Designing a nanobody against a RelE/ParE family toxin

The target is a RelE/ParE family toxin from a type II toxin-antitoxin system in Cytophagales bacteria.

Target sequence: MQKNLEYDVEFTFHAREDIREIVLWYRNEVEGLEDRFLISLKSSIDLIARNPTNYQVNFGVIRSILLNRFPYRVYYFIEEKVIKILAVIHLKRSPRYIRKRLK

The site of interest is a mostly helical surface, roughly from Glu10 to Ser43, that mixes charged and hydrophobic side chains. The binder is a nanobody of 117 residues, numbered sequentially rather than by an antibody scheme.

Starting nanobody: EVQLVESGGGLVQPGGSLRLSCVGSGRNIARDTNGWYRQAPGQEPEFLARIFPNGRTYYADSVKGRFTISRDLAKSTVYLQMDYLKPEDTAVYYCNALDDDASFLAWGQGTQVTVSS

Here is the predicted structure of the unmutated complex.
């Protein structure tokens, strides 16, 4: 983070809703597992913020990163000094579903 | 929109105490679900403590009895009291918040705690 261009990170309403559903799902499976998910999410957001253009473009200007240890991708784009987190989507979702979410 | 800011970190000798604070900009995050986590260099992040909107708390075994999560609703602040600190507690400490419906709000940027003679 130091000596790199600093980016603000914003989550869209739908991205926050995705995270809510995942948190509740993991909490219901194993109490405390949601915290491991949140840690993995933070680690991925930190990686994005360090080098936001380092990850592959998937749909137009939208980029994504795979979470460590959890089967989800974080979809985002960069607007000026802001990284906008658009969605957190399970790897098994169809391409059609993903495109619909990112329109 | 909500930004969390941790404070209260610093250098402390083994056996000492520190109290960390977490405050949210523009929101009383003390009414939310709040967690404390840490990450030491070269290690995976670790969950420490959580407080729920109803006041129930939950602690990792590694810190039970030494760390206490609490809040002050009037000051909109969440705290982590850390007692009997050991060199192994050296890490960057982070807070986060979820609202009462488990919607994710924010992570803080962290505060450094160093336990060293």
């Amino acid at each position: 983070m130091q000596k790199n261009l600093e980016y603000d990170v914003e989550f869209t309403f739908h991205a926050r809703e995705d995270i809510r559903e995942i948190v509740l799902w993991y909490r219901n499976e194993v109490e405390g597992l949601e915290d491991r998910f949140l840690i993995s999410l933070k680690s991925s957001i930190d990686l994005i913020a360090r080098n936001p253009t380092n990850y592959q473009v998937n749909f137009g200007v939208i980029r994504s990163i795979l979470l460590n240890r959890f089967p989800y991708r974080v979809y985002y784009f960069i607007e000026e000094k802001v990284i906008k987190i658009l969605a957190v989507i399970h790897l098994k979702r169809s391409p059609r579903y993903i495109r619909k979410r990112l329109k | 929109e909500v930004q969390l800011v941790e404070s209260g970190g610093g250098l402390v000798q083994p056996g000492g105490s520190l109290r960390l604070s977490c405050v949210g900009s523009g929101r009383n995050i003390a009414r939310d679900t709040n967690g404390w986590y840490r990450q030491a260099p070269g290690q995976e992040p670790e969950f420490l403590a959580r407080i729920f909107p109803n006041g129930r708390t939950y602690y990792a075994d590694s810190v039970k009895g030494r760390f206490t999560i609490s809040r002050d609703l009037a000051k909109s602040t969440v705290y982590l009291q850390m007692d009997y600190l050991k060199p192994e507690d050296t890490a960057v400490y982070y807070c986060n918040a979820l609202d009462d419906d488990a919607s994710f709000l924010a992570w803080g940027q962290g505060t450094q705690v160093t336990v060293s003679s």

Every structure and outcome here is a computer prediction, not a lab measurement. Each mutant is compared with its parent, the best design so far. The starting nanobody has no reliable modelled position on the toxin.

Does Arg50Tyr/Arg56Asn make the nanobody a weaker binder? Both arginines sit in its CDR2 loop, with no known partners. Yes, predicted binding is weaker. The mutant has no dependable pose either, so contacts cannot explain the cost of losing these positive charges.

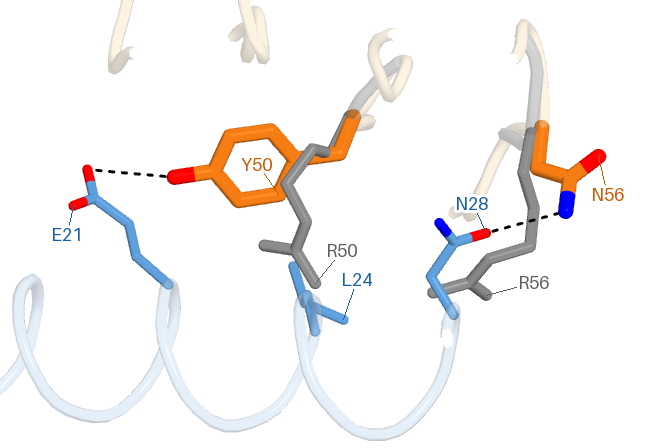
Arg50Tyr/Arg56Asn near toxin Glu21, Leu24 and Asn28, with the parent overlaid on the mutant's pose, old side chains gray, new ones orange and toxin residues blue. Each close-up shows one of several predicted models, with close polar atoms joined by dashes; the discussion ignores those that don't recur across predictions.

How does Arg50His change affinity? This swaps the same unplaced arginine for a shorter, mostly neutral ring. It probably lowers it, the model says, and the pose remains uncertain.

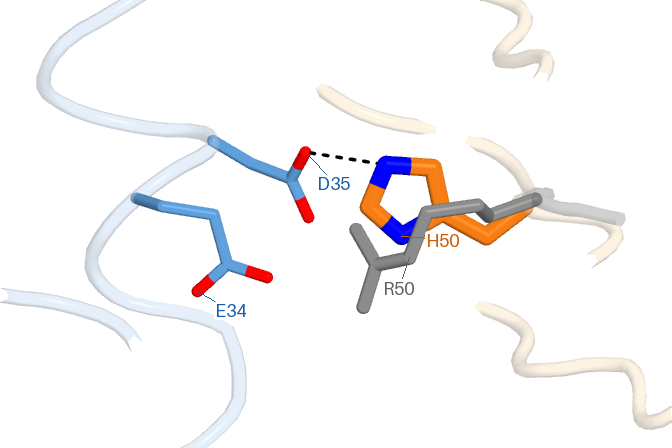
Arg50His with toxin Glu34 and Asp35.

Does Phe104Ser make the nanobody stickier? Phe104 is in CDR3 and has no established contacts. No, it is predicted to be less sticky. The ring may support the loop or supply hydrophobic surface, but there is no trustworthy pose to check.

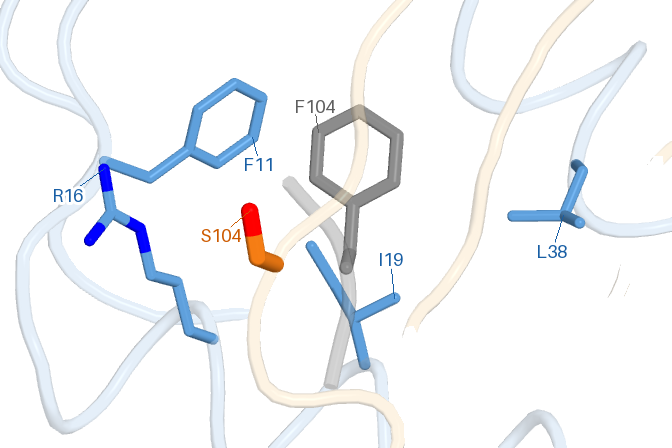
Phe104Ser with toxin Phe11, Arg16, Ile19 and Leu38.

Does Ala102Tyr weaken binding? It puts a large ring in place of a small CDR3 residue with no known partner. No, computed binding is about unchanged. The pose stays unresolved and the parent is kept.

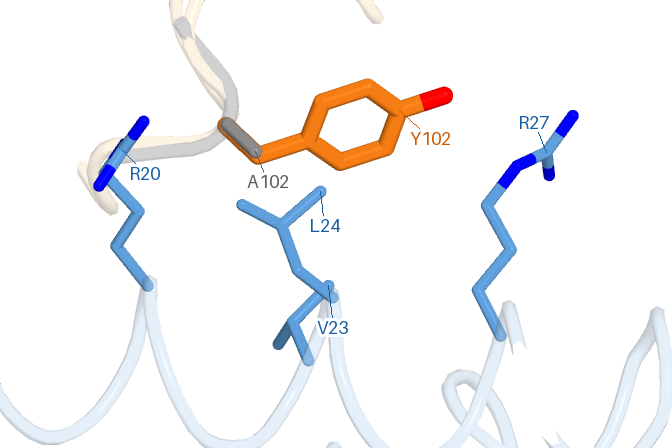
Ala102Tyr with toxin Arg20, Val23, Leu24 and Arg27.

How does Arg50Tyr alone change affinity? This time Arg56 stays as the unplaced Arg50 is replaced. Predicted affinity falls, again without a settled pose. The tyrosine is costly even without the change at 56.

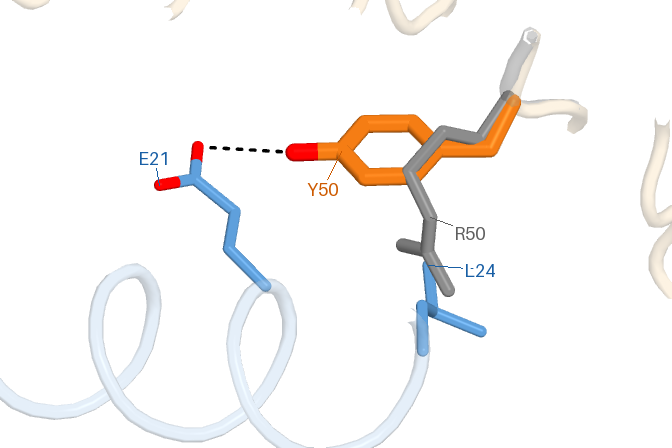
Arg50Tyr near toxin Glu21 and Leu24, with the parent overlaid on the mutant's pose.

Does Tyr58Asn/Asp101Phe make the nanobody stickier? It removes a ring from CDR2 and trades a CDR3 acid for one, both at positions without known contacts. No, the model finds it less sticky. It cannot place the mutant, and either mutation could be responsible.

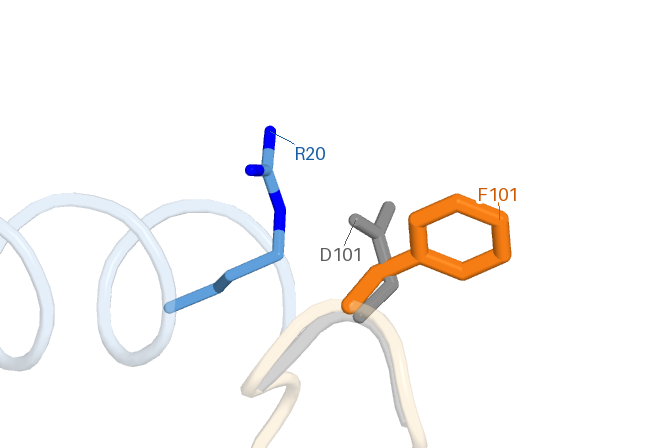
Asp101Phe with toxin Arg20.

Does Ser103Glu/Phe104Val make a weaker binder? Neither of these CDR3 neighbors has a defined partner. Yes, binding is expected to weaken, and no clear pose emerges. That fits a preference for a ring at 104, though the added acid could also matter.

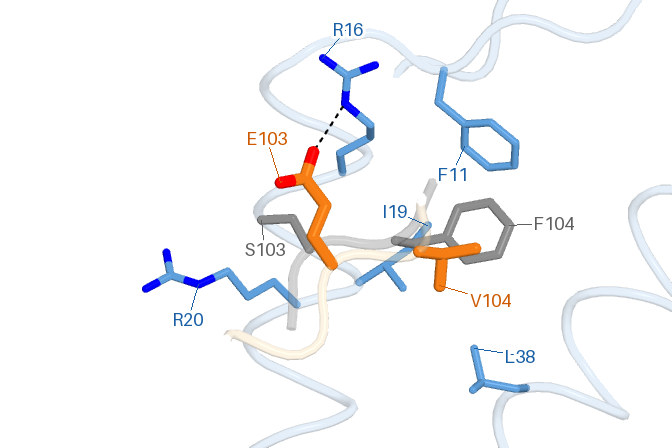
Ser103Glu/Phe104Val with toxin Phe11, Arg16, Ile19, Arg20 and Leu38.

How does Arg50Asn change affinity? Here the unplaced arginine gives way to a small neutral amide. Modelled affinity drops, and the pose is still uncertain. Tyrosine, histidine and asparagine all fall short, which suggests that arginine's charge or reach matters.

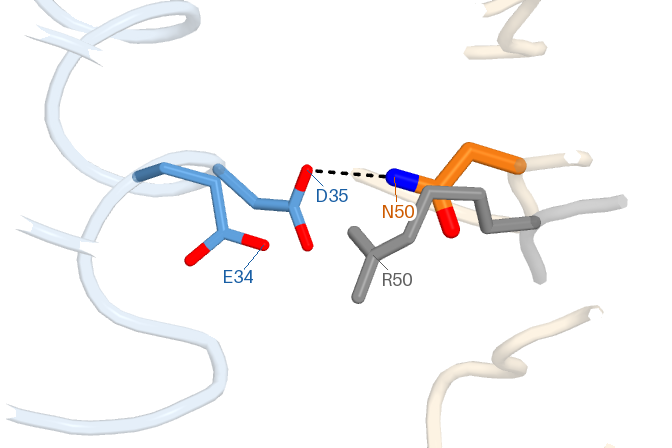
Arg50Asn with toxin Glu34 and Asp35.

Does Tyr58Arg/Leu105Phe make the nanobody stickier? Tyr58 in CDR2 and Leu105 in CDR3 have no reliable contacts. Yes, it is predicted to be far stickier, and it becomes the parent.

A definite pose appears. The nanobody's Phe105 nestles against toxin Phe11, Arg16, Ile19, Leu38 and Leu41, while its Arg58 lies against toxin Glu31 and forms a salt bridge with Asp35. A broad ring plausibly fills the hydrophobic patch, and a positive charge suits the acidic one, but this mutant cannot divide the credit.

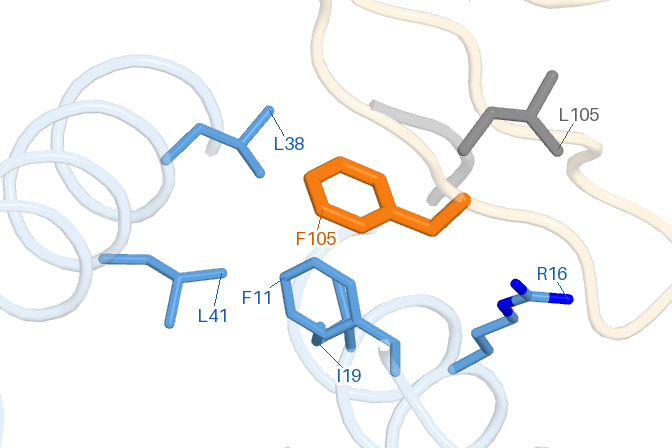
Leu105Phe with toxin Phe11, Arg16, Ile19, Leu38 and Leu41.

Does Phe52Trp/Leu98Phe weaken binding? In the parent, Phe52 of CDR2 rests on toxin Arg27, and Leu98 of CDR3 on toxin Val23. No, predicted binding is about the same, so the parent stays.

Phe98 reaches toxin Arg20 as well as Val23, and the nanobody's Ser103 gains a hydrogen bond to the backbone of toxin Phe13. But Trp52 only grazes toxin Arg27, Glu31 and Glu34, and Arg58 stops packing against Glu31. The gains and losses may cancel.

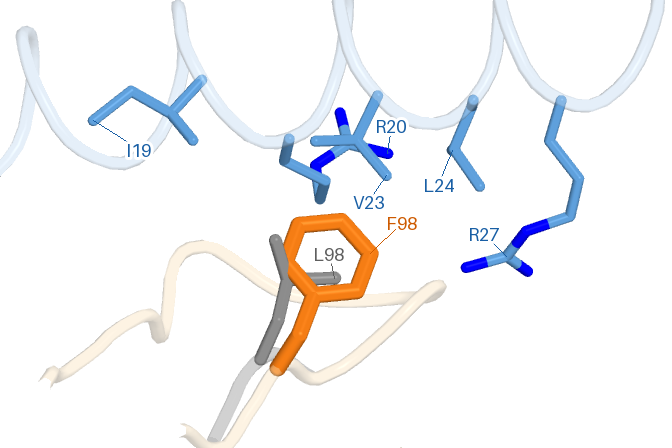
Leu98Phe with toxin Ile19, Arg20, Val23, Leu24 and Arg27.

How does Phe104Tyr change affinity? It adds a hydroxyl to a ring that just brushes toxin Arg16. The model leaves affinity about unchanged, and the mutation is not kept.

Tyr104 has no lasting contact with the toxin, so a ring here may mainly shape the loop. Arg58 loses toxin Glu31 and Asp35, and Phe105 loses Leu41, yet the outcome does not reflect those losses.

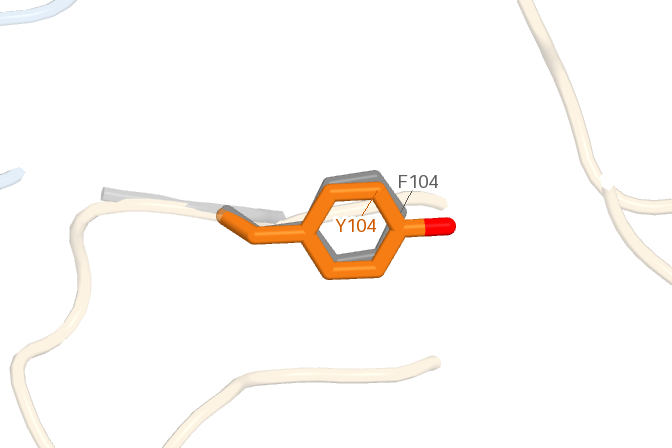
Phe104Tyr, with the parent overlaid on the mutant's pose and no toxin residue close enough to draw.

Does Asp100Leu/Phe105Val make the nanobody stickier? In CDR3, Asp100 makes a backbone hydrogen bond with toxin Arg20, and Phe105 occupies the hydrophobic patch. No, it is computed to be less sticky.

The pose shifts. Leu100 lies against toxin Arg20, Val23 and Leu24, but Val105 only skims Arg16, Ile19 and Leu38. In the nanobody's framework, Trp107 picks up toxin Leu41 and Ile45, while Tyr94 lets go of Lys42. Valine is probably too small for the patch, although the change at 100 may contribute.

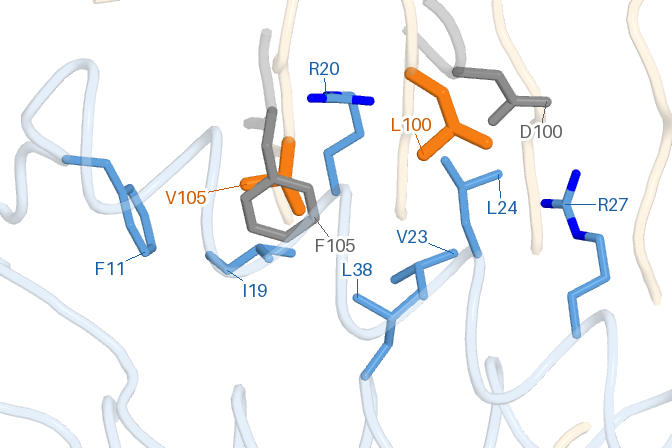
Asp100Leu/Phe105Val with toxin Phe11, Ile19, Arg20, Val23, Leu24, Arg27 and Leu38.

Does Leu98Met/Asp101Asn make a weaker binder? Leu98 sits on toxin Val23, and Asp101 is only lightly in touch with toxin Arg20. No, the prediction is a stronger one, and this mutant is the new parent.

Met98 spreads across toxin Arg20, Val23 and Leu24, while Asn101 stays as peripheral as the aspartate was. The nanobody's Arg50 gains a salt bridge to toxin Glu34, and Asp100 loses its hydrogen bond to Arg20. Flexible methionine may follow the helix surface better, but neither mutation is tested alone.

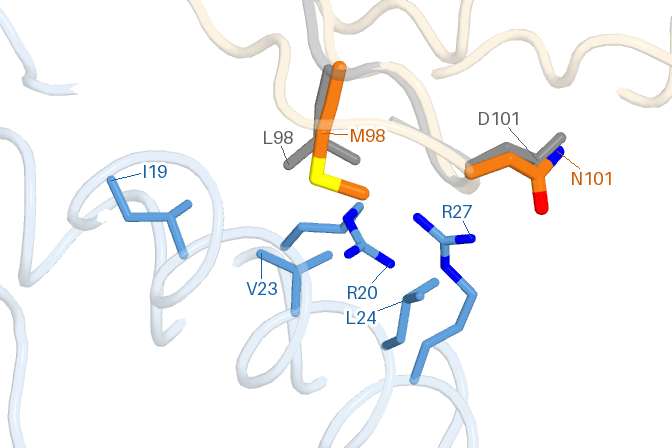
Leu98Met/Asp101Asn with toxin Ile19, Arg20, Val23, Leu24 and Arg27.

How does Arg58Leu/Phe105Gly change affinity? Arg58 meets toxin Glu31 and Asp35, and Phe105 covers the patch around Ile19 and Leu38. Predicted affinity falls sharply, and the model can no longer place the nanobody. Leucine cannot form a salt bridge and glycine has no side chain to bury, so both losses could contribute.

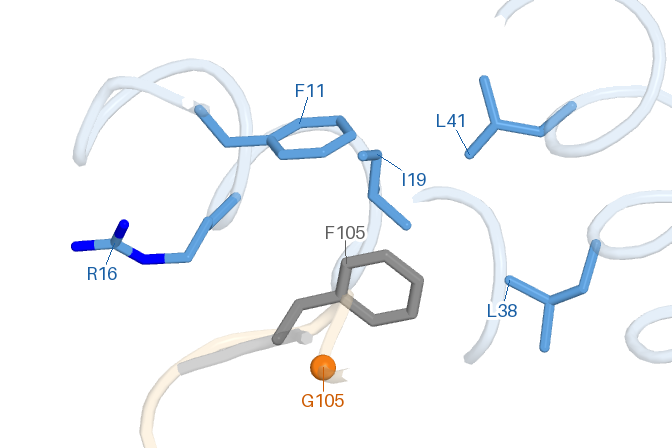
Phe105Gly with toxin Phe11, Arg16, Ile19, Leu38 and Leu41.

Does Phe104Arg/Phe105Tyr make the nanobody stickier? Phe104 grazes toxin Arg16, next to the well-packed Phe105. No, it is expected to be far less sticky, and it has no reliable pose. Arg104 might repel toxin Arg16, or the tyrosine's hydroxyl might be unwelcome in a greasy patch. The pair leaves both explanations open.

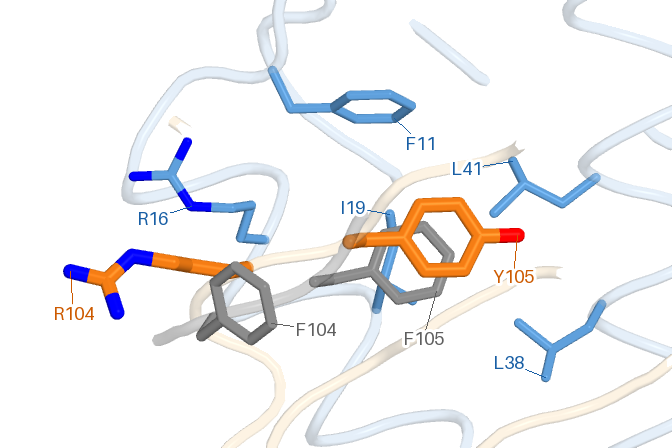
Phe104Arg/Phe105Tyr with toxin Phe11, Arg16, Ile19, Leu38 and Leu41.

Does Phe105Leu weaken binding? It restores the starting residue where the ring contacts toxin Phe11, Arg16, Ile19, Leu38 and Leu41. Yes, modelled binding is far weaker.

Leu105 makes only a backbone hydrogen bond with toxin Arg16. Further away, Met98 loses toxin Val23, and Arg50 loses its bridge to Glu34 while also moving clear of the like-charged Arg27. This single mutation isolates Phe105 as a major contributor. Being hydrophobic is evidently not enough, and the patch seems to need a broad, flat ring.

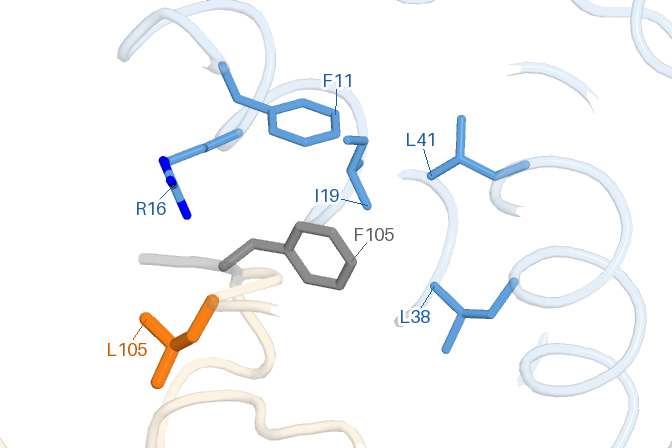
Phe105Leu with toxin Phe11, Arg16, Ile19, Leu38 and Leu41.

How does Thr33Asn change affinity? Thr33, in CDR1, makes only glancing contact with toxin Arg27. Predicted affinity rises, and the mutation is kept.

Asn33 is just as loosely in touch with Arg27, so its own contacts do not explain the gain. The nanobody's Arg50 no longer sits close to that positive residue, though it also gives up its bridge to toxin Glu34. Relief of charge repulsion is a possible reason.

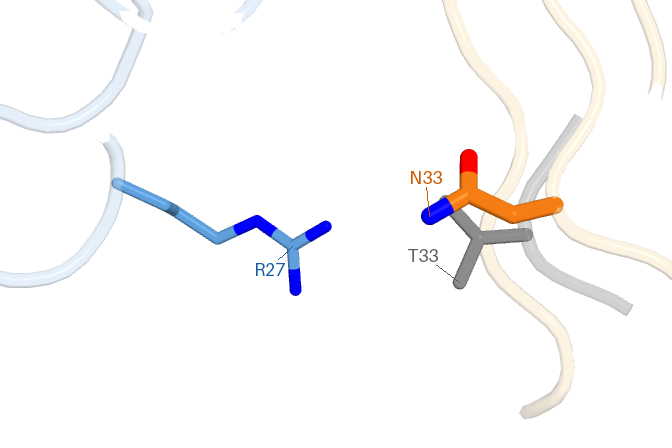
Thr33Asn with toxin Arg27.

The best design overall carries Thr33Asn/Tyr58Arg/Leu98Met/Asp101Asn/Leu105Phe. It is predicted to bind far better than the start, with a confidently modelled interface.

Final nanobody: EVQLVESGGGLVQPGGSLRLSCVGSGRNIARDNNGWYRQAPGQEPEFLARIFPNGRTRYADSVKGRFTISRDLAKSTVYLQMDYLKPEDTAVYYCNAMDDNASFFAWGQGTQVTVSS

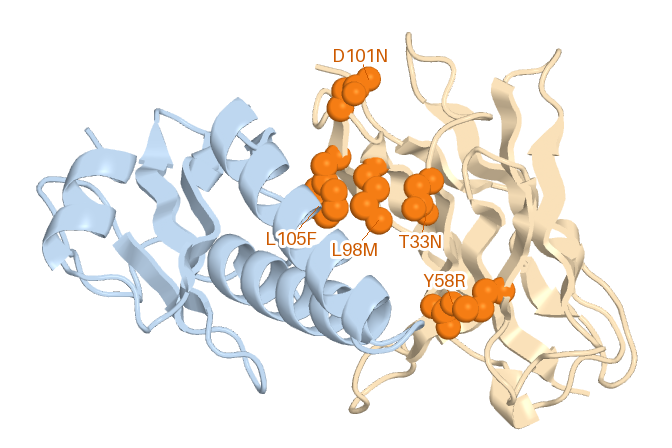
The final complex, with the toxin pale blue, the nanobody pale orange and the side chains that differ from the start as orange spheres.

Above all, the predictions favor phenylalanine at nanobody position 105, set into the toxin patch formed by Phe11, Arg16, Ile19, Leu38 and Leu41. Hydrophobic and aromatic side chains extend that contact in the final model: Met98 on toxin Val23, Phe52 on Arg27, Trp107 on Leu38, Leu41 and Lys42, and Tyr94 on Lys42. The nanobody's Asp100 and Ala102 add backbone hydrogen bonds with toxin Arg20 and Arg16, respectively.

They also favor positive charge opposite the toxin's acidic stretch. The nanobody's Arg50 and Arg58 both pair with toxin Asp35, which also takes a hydrogen bond from framework Tyr37, and Arg56 pairs with toxin Glu31. Of these arginines, only Arg50 is tested alone. Asparagine is preferred to threonine at 33, and methionine at 98 does well alongside asparagine at 101.

The changes to avoid, on these predictions, are shrinking Phe105, replacing Arg50 with a neutral residue and removing the ring at 104. Tyrosine at 105 is suspect too, though it appears only with another mutation. Larger rings at 52 and 98 together, or at 102 in the starting design, bring no predicted benefit.